Substitutions in a minibinder against a DUF447 family protein

The target was a DUF447 family protein from Thermococcaceae: MFSLLKFLLEGQVYEVLLVTRNNVAPVGVVRKGSKLHFRLFGGKSAEEIKEHPHVSIQFTNDAGLIVRLALNIPPEEELGFVEAGKYRWVKGLPGLYGDVEWETKEHSDEIGTTSVLDATMTPVGEIEGSLSPRPMSRADCALIEMAVDFTRLGVARGKKALELYRRMLRNYRLYGRLGGRDPIAKKMVEWASELGLSKELEEIE

The starting design was a 73-residue minibinder: MLSEEEKKEIEEEIEEDLETLQRLVKKFQSSEGEDRRMYLILIKNQIKKIFSYFPDVDDEKRKEIIKKVLEIL

Co-folded model of the target and the binder:
Amino acid sequence: MFSLLKFLLEGQVYEVLLVTRNNVAPVGVVRKGSKLHFRLFGGKSAEEIKEHPHVSIQFTNDAGLIVRLALNIPPEEELGFVEAGKYRWVKGLPGLYGDVEWETKEHSDEIGTTSVLDATMTPVGEIEGSLSPRPMSRADCALIEMAVDFTRLGVARGKKALELYRRMLRNYRLYGRLGGRDPIAKKMVEWASELGLSKELEEIE
Amino acid sequence: MLSEEEKKEIEEEIEEDLETLQRLVKKFQSSEGEDRRMYLILIKNQIKKIFSYFPDVDDEKRKEIIKKVLEIL
Repeated sequence: MFSLLKFLLEGQVYEVLLVTRNNVAPVGVVRKGSKLHFRLFGGKSAEEIKEHPHVSIQFTNDAGLIVRLALNIPPEEELGFVEAGKYRWVKGLPGLYGDVEWETKEHSDEIGTTSVLDATMTPVGEIEGSLSPRPMSRADCALIEMAVDFTRLGVARGKKALELYRRMLRNYRLYGRLGGRDPIAKKMVEWASELGLSKELEEIE
Repeated sequence: MLSEEEKKEIEEEIEEDLETLQRLVKKFQSSEGEDRRMYLILIKNQIKKIFSYFPDVDDEKRKEIIKKVLEIL
């Protein structure tokens, strides 16, 4: 078992960077034994895995980077990459590279039914890199939760959309109270306000 | 089978979503850089949301919705 796998508690979901042929995106990953499981709800990374099932999974504690990648906007600093045969990874970040077995399934939840790529990555090697020793930040957690709600908000209907918007605003207030300073937090609120939900929220409350 | 009340609620939701689409397109037209990229993403998602009502409406309504979306874009 690769040494980096020992840092992932089995069964727990970790936010990581998934690096495909031409994309980098955050994804929730679960370790089961020596393998890494994740799901993709469409998008560029899912399509690339179908054609090129060789990926890297890399670790970062930079919430601002995670959020920008989740929103499909450029990070503040350009990412460097290493190319090694079938694999590609972000320069400087630790992780694992390996091969993916995948299948497409239907998934239903509160938002509706969607196609899901269900993936299992078998690590082939380790990627050398380092993380800053930045301790856990509750502001970073609130920022990540805002991004999760924001991405769902764009496709959610009716009452679910109001619930997501309310949660996003609550996390925005918490983020500020905890000293969060990344301008992306305010930008998400500004973009979300154009979805016409602030008026409906006032009418209900 | 949907009741007449349920059909009316769905049609109201569709009209609200069409109004939101129009607002997003206007924002996209006047935006630059990061904002422009995000409004394009929101427009794409809004169209998907509007079309997600198609199982709940008849073909005449579907054609009307498609026409309205094209007129906004």

The site on the target combined a hydrophobic surface (Leu71, Ile73, Phe150, Trp191 and Leu195), charged residues (Lys187, Glu194 and Glu200), and a stretch from Gly154 to Arg157 where a helix ran into a loop. The binder met it with its first and second helices. All structures and outcomes below were computed from a structural model and remain untested predictions. Each round made two substitutions in the running best binder, initially the starting design.

1. Arginine 23 to asparagine, with methionine 38 to valine, likely weakened engagement with the target. Binder position 23 lost its hydrogen bond to the backbone of target Glu194. Binder Val38 kept target Phe150 and Trp191 but exchanged Leu71 for Ile73. Either shorter side chain may have lacked the necessary reach.

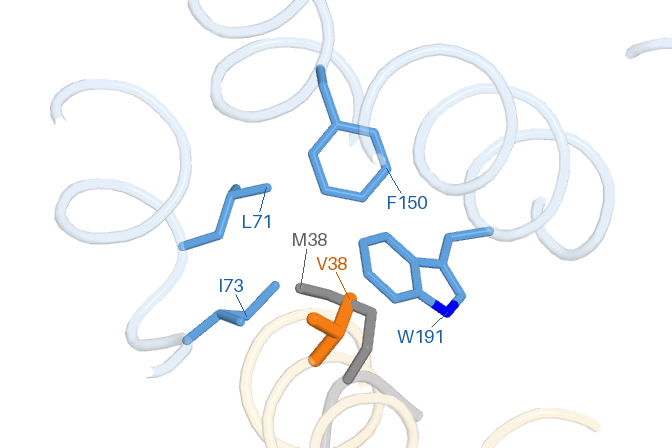
Methionine 38 to valine, with the old side chain gray, the new one orange, and target Leu71, Ile73, Phe150 and Trp191 blue. The close-ups each come from a single predicted structure, whose polar contacts are dashed; some don't hold up in repeat predictions, and the text doesn't count them.

2. With lysine 27 to arginine and aspartate 35 to tyrosine, predicted recognition was far poorer than in the running best. Binder Lys27 had formed a salt bridge with target Glu194, while binder Asp35 had paired with target Lys187 and hydrogen-bonded to Trp191. The variant could not be placed reliably, so disruption of these polar links was only a possible cause.

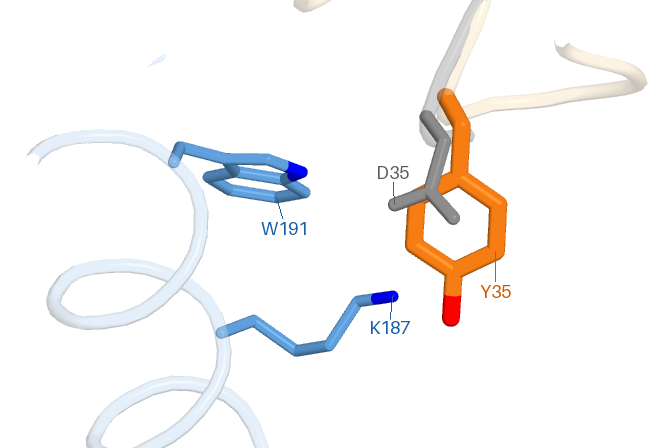
Aspartate 35 to tyrosine, with target Lys187 and Trp191.

3. The variant carrying tyrosine 39 to arginine and serine 52 to methionine was expected to bind far less tightly than the running best. Binder Arg39 only grazed target Trp191 and Glu194, where the aromatic ring had rested. Binder Met52 reached target Ile111, but its backbone hydrogen bond to target Arg157 disappeared, as did the salt bridge from binder Asp56.

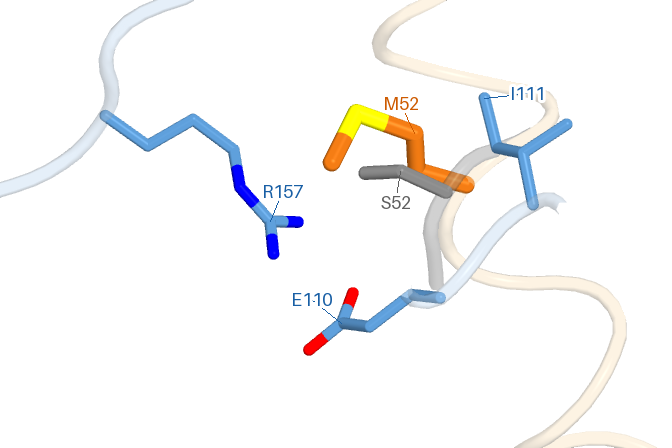
Serine 52 to methionine, with target Glu110, Ile111 and Arg157.

4. After leucine 24 to tyrosine and isoleucine 41 to leucine, engagement likely faded. Binder Tyr24 retained target Leu195 and added a hydrogen bond to the Gly154 backbone, while binder Leu41 settled against target Leu71. However, binder Tyr39 and Asn45 each lost some packing, suggesting that the new side chains fitted at their neighbours' expense.

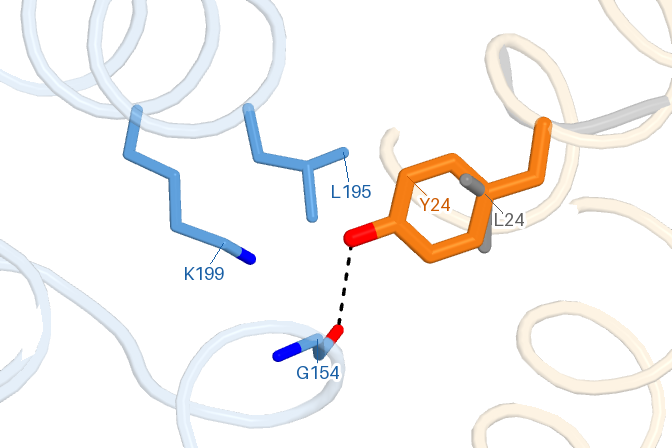
Leucine 24 to tyrosine, with target Gly154, Leu195 and Lys199.

5. With asparagine 45 to arginine and lysine 49 to arginine, modelled recognition was poorer than in the running best. Binder position 45 gave up its close fit against target Gly154 and Val155. Binder Arg49 made additional backbone hydrogen bonds but brought its positive charge near target Arg157, where repulsion may have offset them.

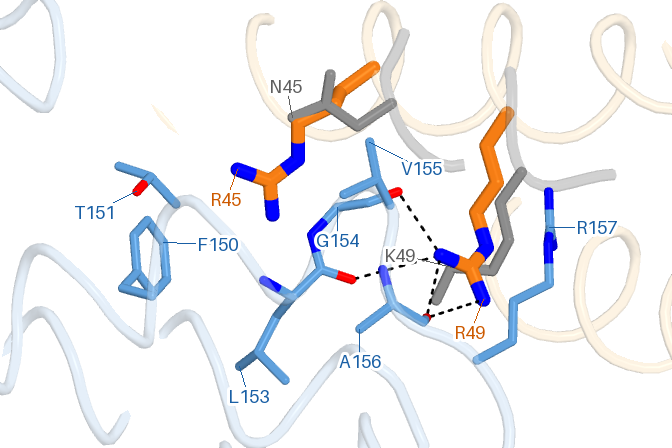
Asparagine 45 and lysine 49, each to arginine, with target Phe150, Thr151 and Leu153 through Arg157.

6. Aspartate 35 to tyrosine and arginine 37 to tyrosine were predicted to make binding much weaker. Binder Arg37 had lain against target Ile73, and no dependable arrangement emerged for the variant. Both rounds containing binder Tyr35 had fared badly, implicating the lost pairing with target Lys187, although neither isolated it.

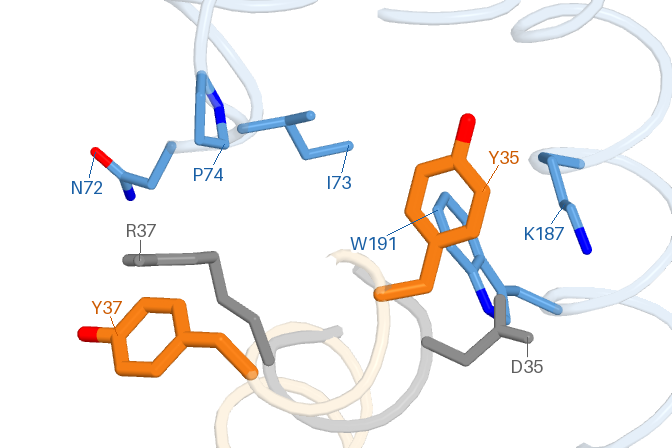
Aspartate 35 and arginine 37, each to tyrosine, with target Ile73, Lys187 and Trp191.

7. Threonine 20 to leucine, with tyrosine 53 to tryptophan, likely reduced engagement sharply. The larger residues kept their respective target partners, Leu195 and Arg157. Elsewhere, binder Arg23 lost its bond to target Glu194 and binder Tyr39 left target Trp191, so the added bulk may have shifted the helices unfavorably despite some new contacts.

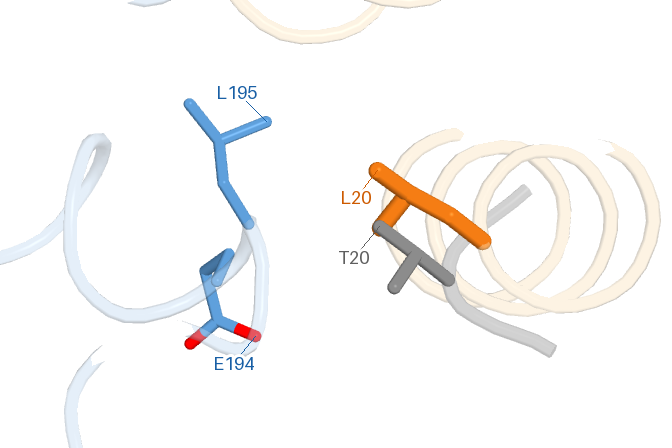
Threonine 20 to leucine, with target Glu194 and Leu195.

8. With asparagine 45 to glutamine and glutamine 46 to asparagine, predicted recognition about equalled that of the running best, and neither substitution was kept. Binder Gln45 still lay against target Gly154 and Val155, while binder position 46 lost only marginal contacts. Exchanging one neutral amide for another appeared tolerable here.

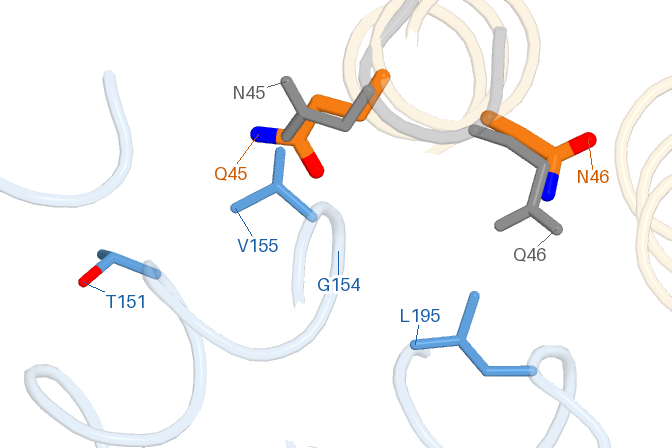
Asparagine 45 to glutamine and glutamine 46 to asparagine, with target Thr151, Gly154, Val155 and Leu195.

9. The variant with glutamine 22 to lysine and glutamate 34 to valine was expected to bind more tightly and became the running best. Binder position 22 had no persistent target contact in either form. Binder Val34 met target Ile73 and Trp191, as glutamate had. A nonpolar side chain plausibly suited these hydrophobic partners better, although the substitutions were not tested separately.

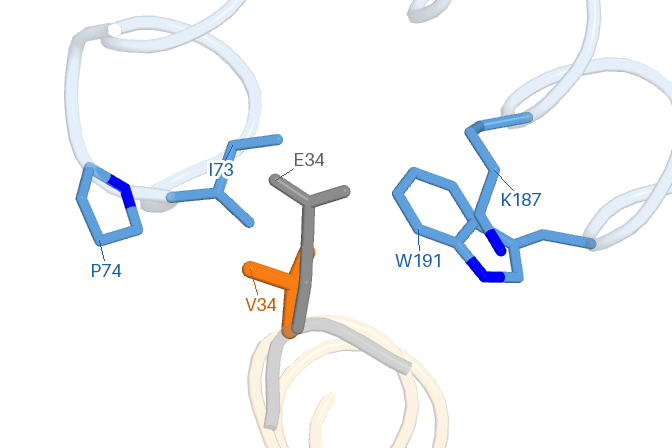
Glutamate 34 to valine, with target Ile73, Pro74, Lys187 and Trp191.

10. After threonine 20 to alanine and asparagine 45 to glutamine, engagement likely remained steady, and the running best stood. Binder Ala20 still reached target Leu195, suggesting that a small residue sufficed. Binder Gln45 now only brushed target Gly154, perhaps balanced by new packing on target Phe150 and Gly158.

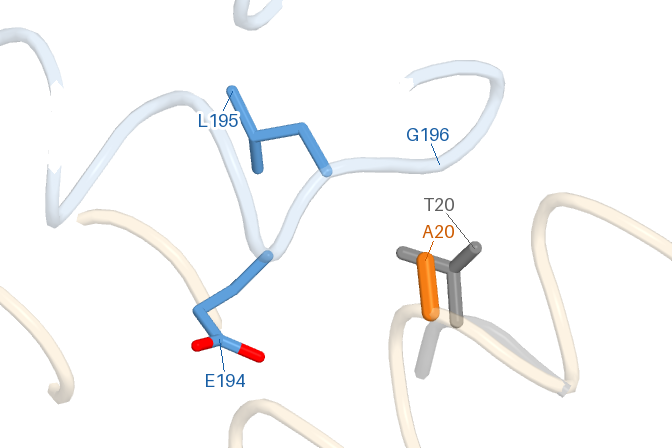
Threonine 20 to alanine, with target Glu194, Leu195 and Gly196.

11. With glutamine 29 to lysine and valine 34 to serine, computed recognition fell below that of the running best. Binder position 29 made no lasting target contact before or after. The small, polar binder Ser34 scarcely reached target Ile73 and Trp191, supporting the inference that nonpolar packing mattered there.

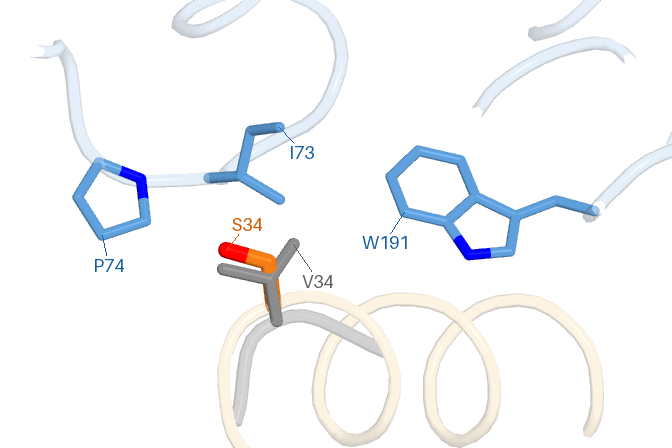
Valine 34 to serine, with target Ile73, Pro74 and Trp191.

12. The variant with glutamate 16 to arginine and tyrosine 39 to isoleucine was expected to bind about as well as the running best and was not retained. Binder Arg16 replaced a like-charge encounter with target Glu200 by a salt bridge, whereas binder Ile39 lost the ring's packing on target Trp191 and Glu194. Gain and loss may have cancelled.

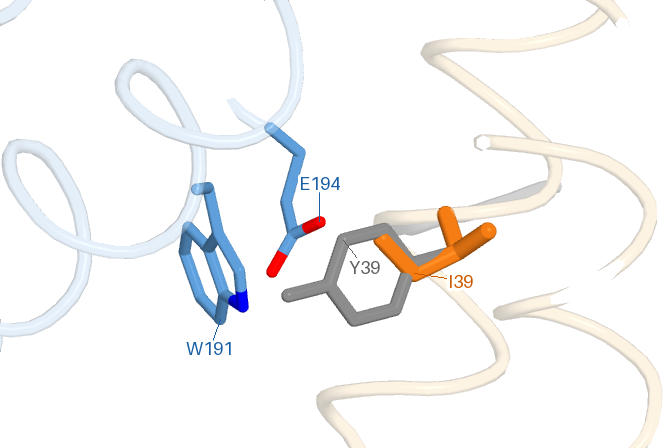
Tyrosine 39 to isoleucine, with target Trp191 and Glu194.

13. Following leucine 42 to isoleucine and serine 52 to glutamate, engagement likely faded greatly. Binder Ile42 still touched target Trp191 and binder Glu52 formed a salt bridge with target Arg157, so the local contacts did not explain the decline. Contacts lost elsewhere with target Val155, Glu194 and Leu195 suggested altered seating.

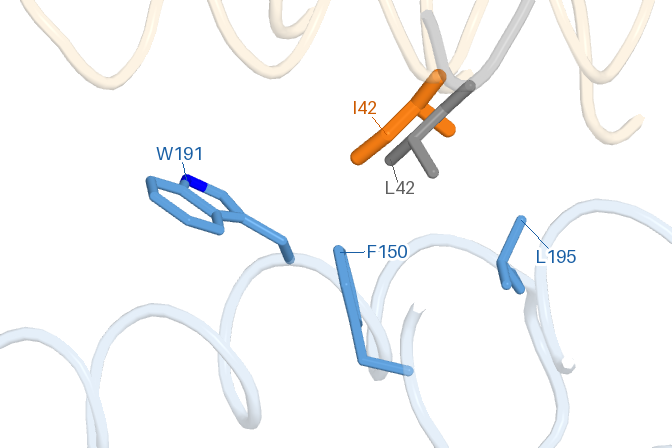
Leucine 42 to isoleucine, with target Phe150, Trp191 and Leu195.

14. With valine 34 to isoleucine and methionine 38 to serine, predicted recognition was far poorer than in the running best, and the binder's placement became uncertain. Binder Met38 had spanned target Leu71, Phe150 and Trp191. Serine probably could not cover this hydrophobic patch, though the larger residue at binder position 34 may also have contributed.

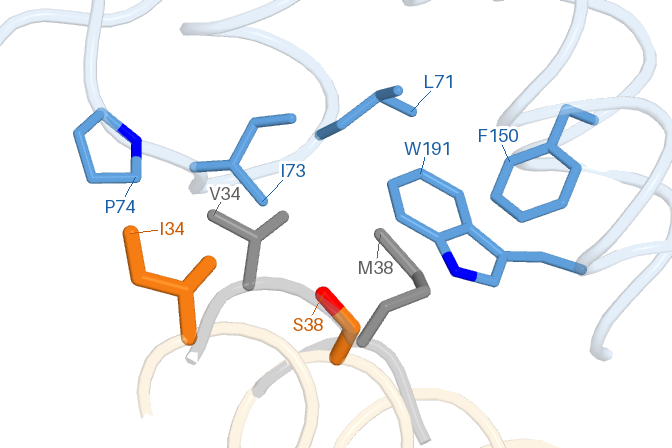
Valine 34 to isoleucine and methionine 38 to serine, with target Leu71, Ile73, Phe150 and Trp191.

15. Glutamate 16 to arginine and leucine 24 to phenylalanine gave a variant expected to bind less tightly than the running best. This time binder Arg16 formed no salt bridge. Binder Phe24 touched target Glu194 as well as Leu195, but binder Leu42 left target Trp191. As with tyrosine, a ring here may have crowded the interface.

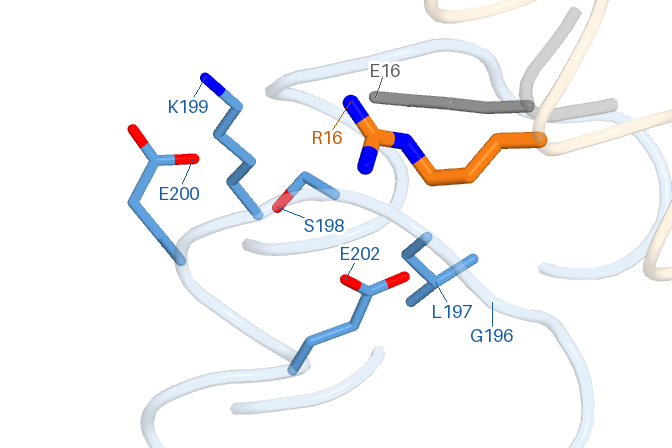
Glutamate 16 to arginine, with target Gly196 through Glu200 and Glu202.

16. Lysine 27 to tyrosine, with asparagine 45 to histidine, likely caused a large loss of engagement. Tyrosine could not reproduce the salt bridge to target Glu194, and histidine may have fitted poorly against target Gly154 and Val155. Without a trustworthy model of the complex, both explanations remained tentative.

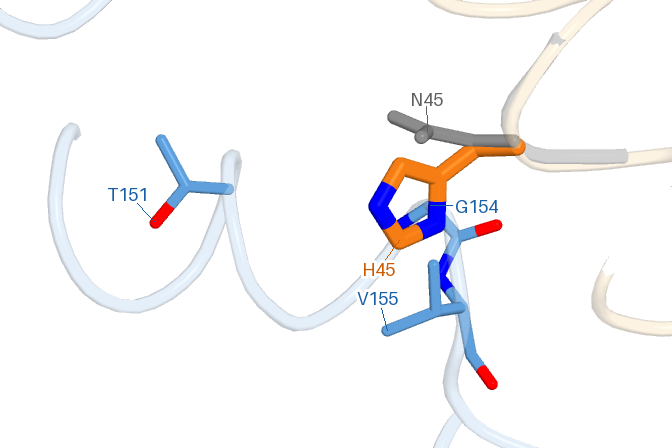
Asparagine 45 to histidine, with target Thr151, Gly154 and Val155.

17. With arginine 37 to methionine and leucine 42 to valine, modelled recognition was much poorer than in the running best. There, binder Arg37 had hydrogen-bonded to the backbone of target Asn72 and rested on Ile73 and Pro74, while binder Leu42 had met target Trp191. The variant's contacts were unresolved, but methionine lacked the hydrogen-bond donor and valine offered less reach.

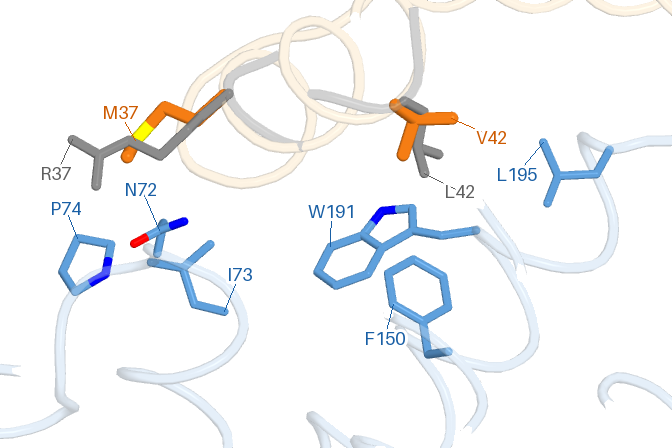
Arginine 37 to methionine and leucine 42 to valine, with target Asn72, Ile73, Pro74 and Trp191.

18. The variant with glutamate 16 to phenylalanine and isoleucine 41 to arginine was expected to bind more tightly and became the running best. Binder Phe16 removed the like charge near target Glu200 and lay across Gly196, Leu197 and Glu200. Where isoleucine had made only glancing contact, binder Arg41 rested on target Leu71 and hydrogen-bonded to the backbone of target Ala70 and Leu71. Either substitution could have supplied the gain.

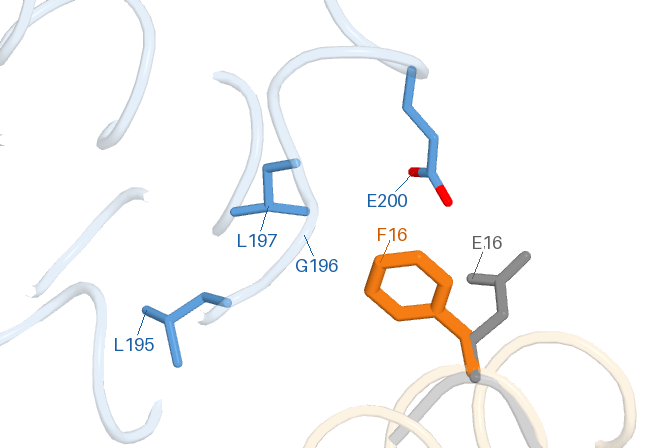
Glutamate 16 to phenylalanine, with target Leu195, Gly196, Leu197 and Glu200.

The best design overall carried Lys22 and Val34 from round 9, and Phe16 and Arg41 from round 18: MLSEEEKKEIEEEIEFDLETLKRLVKKFQSSEGVDRRMYLRLIKNQIKKIFSYFPDVDDEKRKEIIKKVLEIL

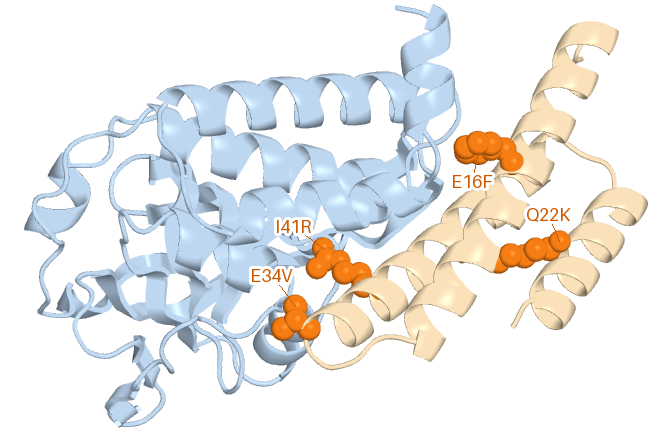
The final complex, with the target pale blue, the binder pale orange, and side chains that differ from the start as orange spheres.

Although paired substitutions left individual contributions uncertain, the predictions favored a second helix that covered the target's hydrophobic surface around Trp191. This called for a compact nonpolar residue at binder position 34, a long one at 38 and leucine at 42, with tyrosine at 39 adding packing. On the binder's first helix, they favored phenylalanine at 16, a small residue at 20 and leucine at 24.

Around this core, the predictions favored complementary charges, pairing binder Lys27, Asp35 and Asp56 with target Glu194, Lys187 and Arg157, respectively. They also favored long hydrogen-bond donors at binder positions 23, 37, 41 and 49 to reach the target's backbone, a neutral amide at 45, and serine and tyrosine at 52 and 53. The binder changes to avoid, judged by the variants predicted to bind less well, were shortening 34 or 38, branching near the backbone at 42, enlarging 20, 52 or 53, and placing aromatic rings at 24, 27 or 35.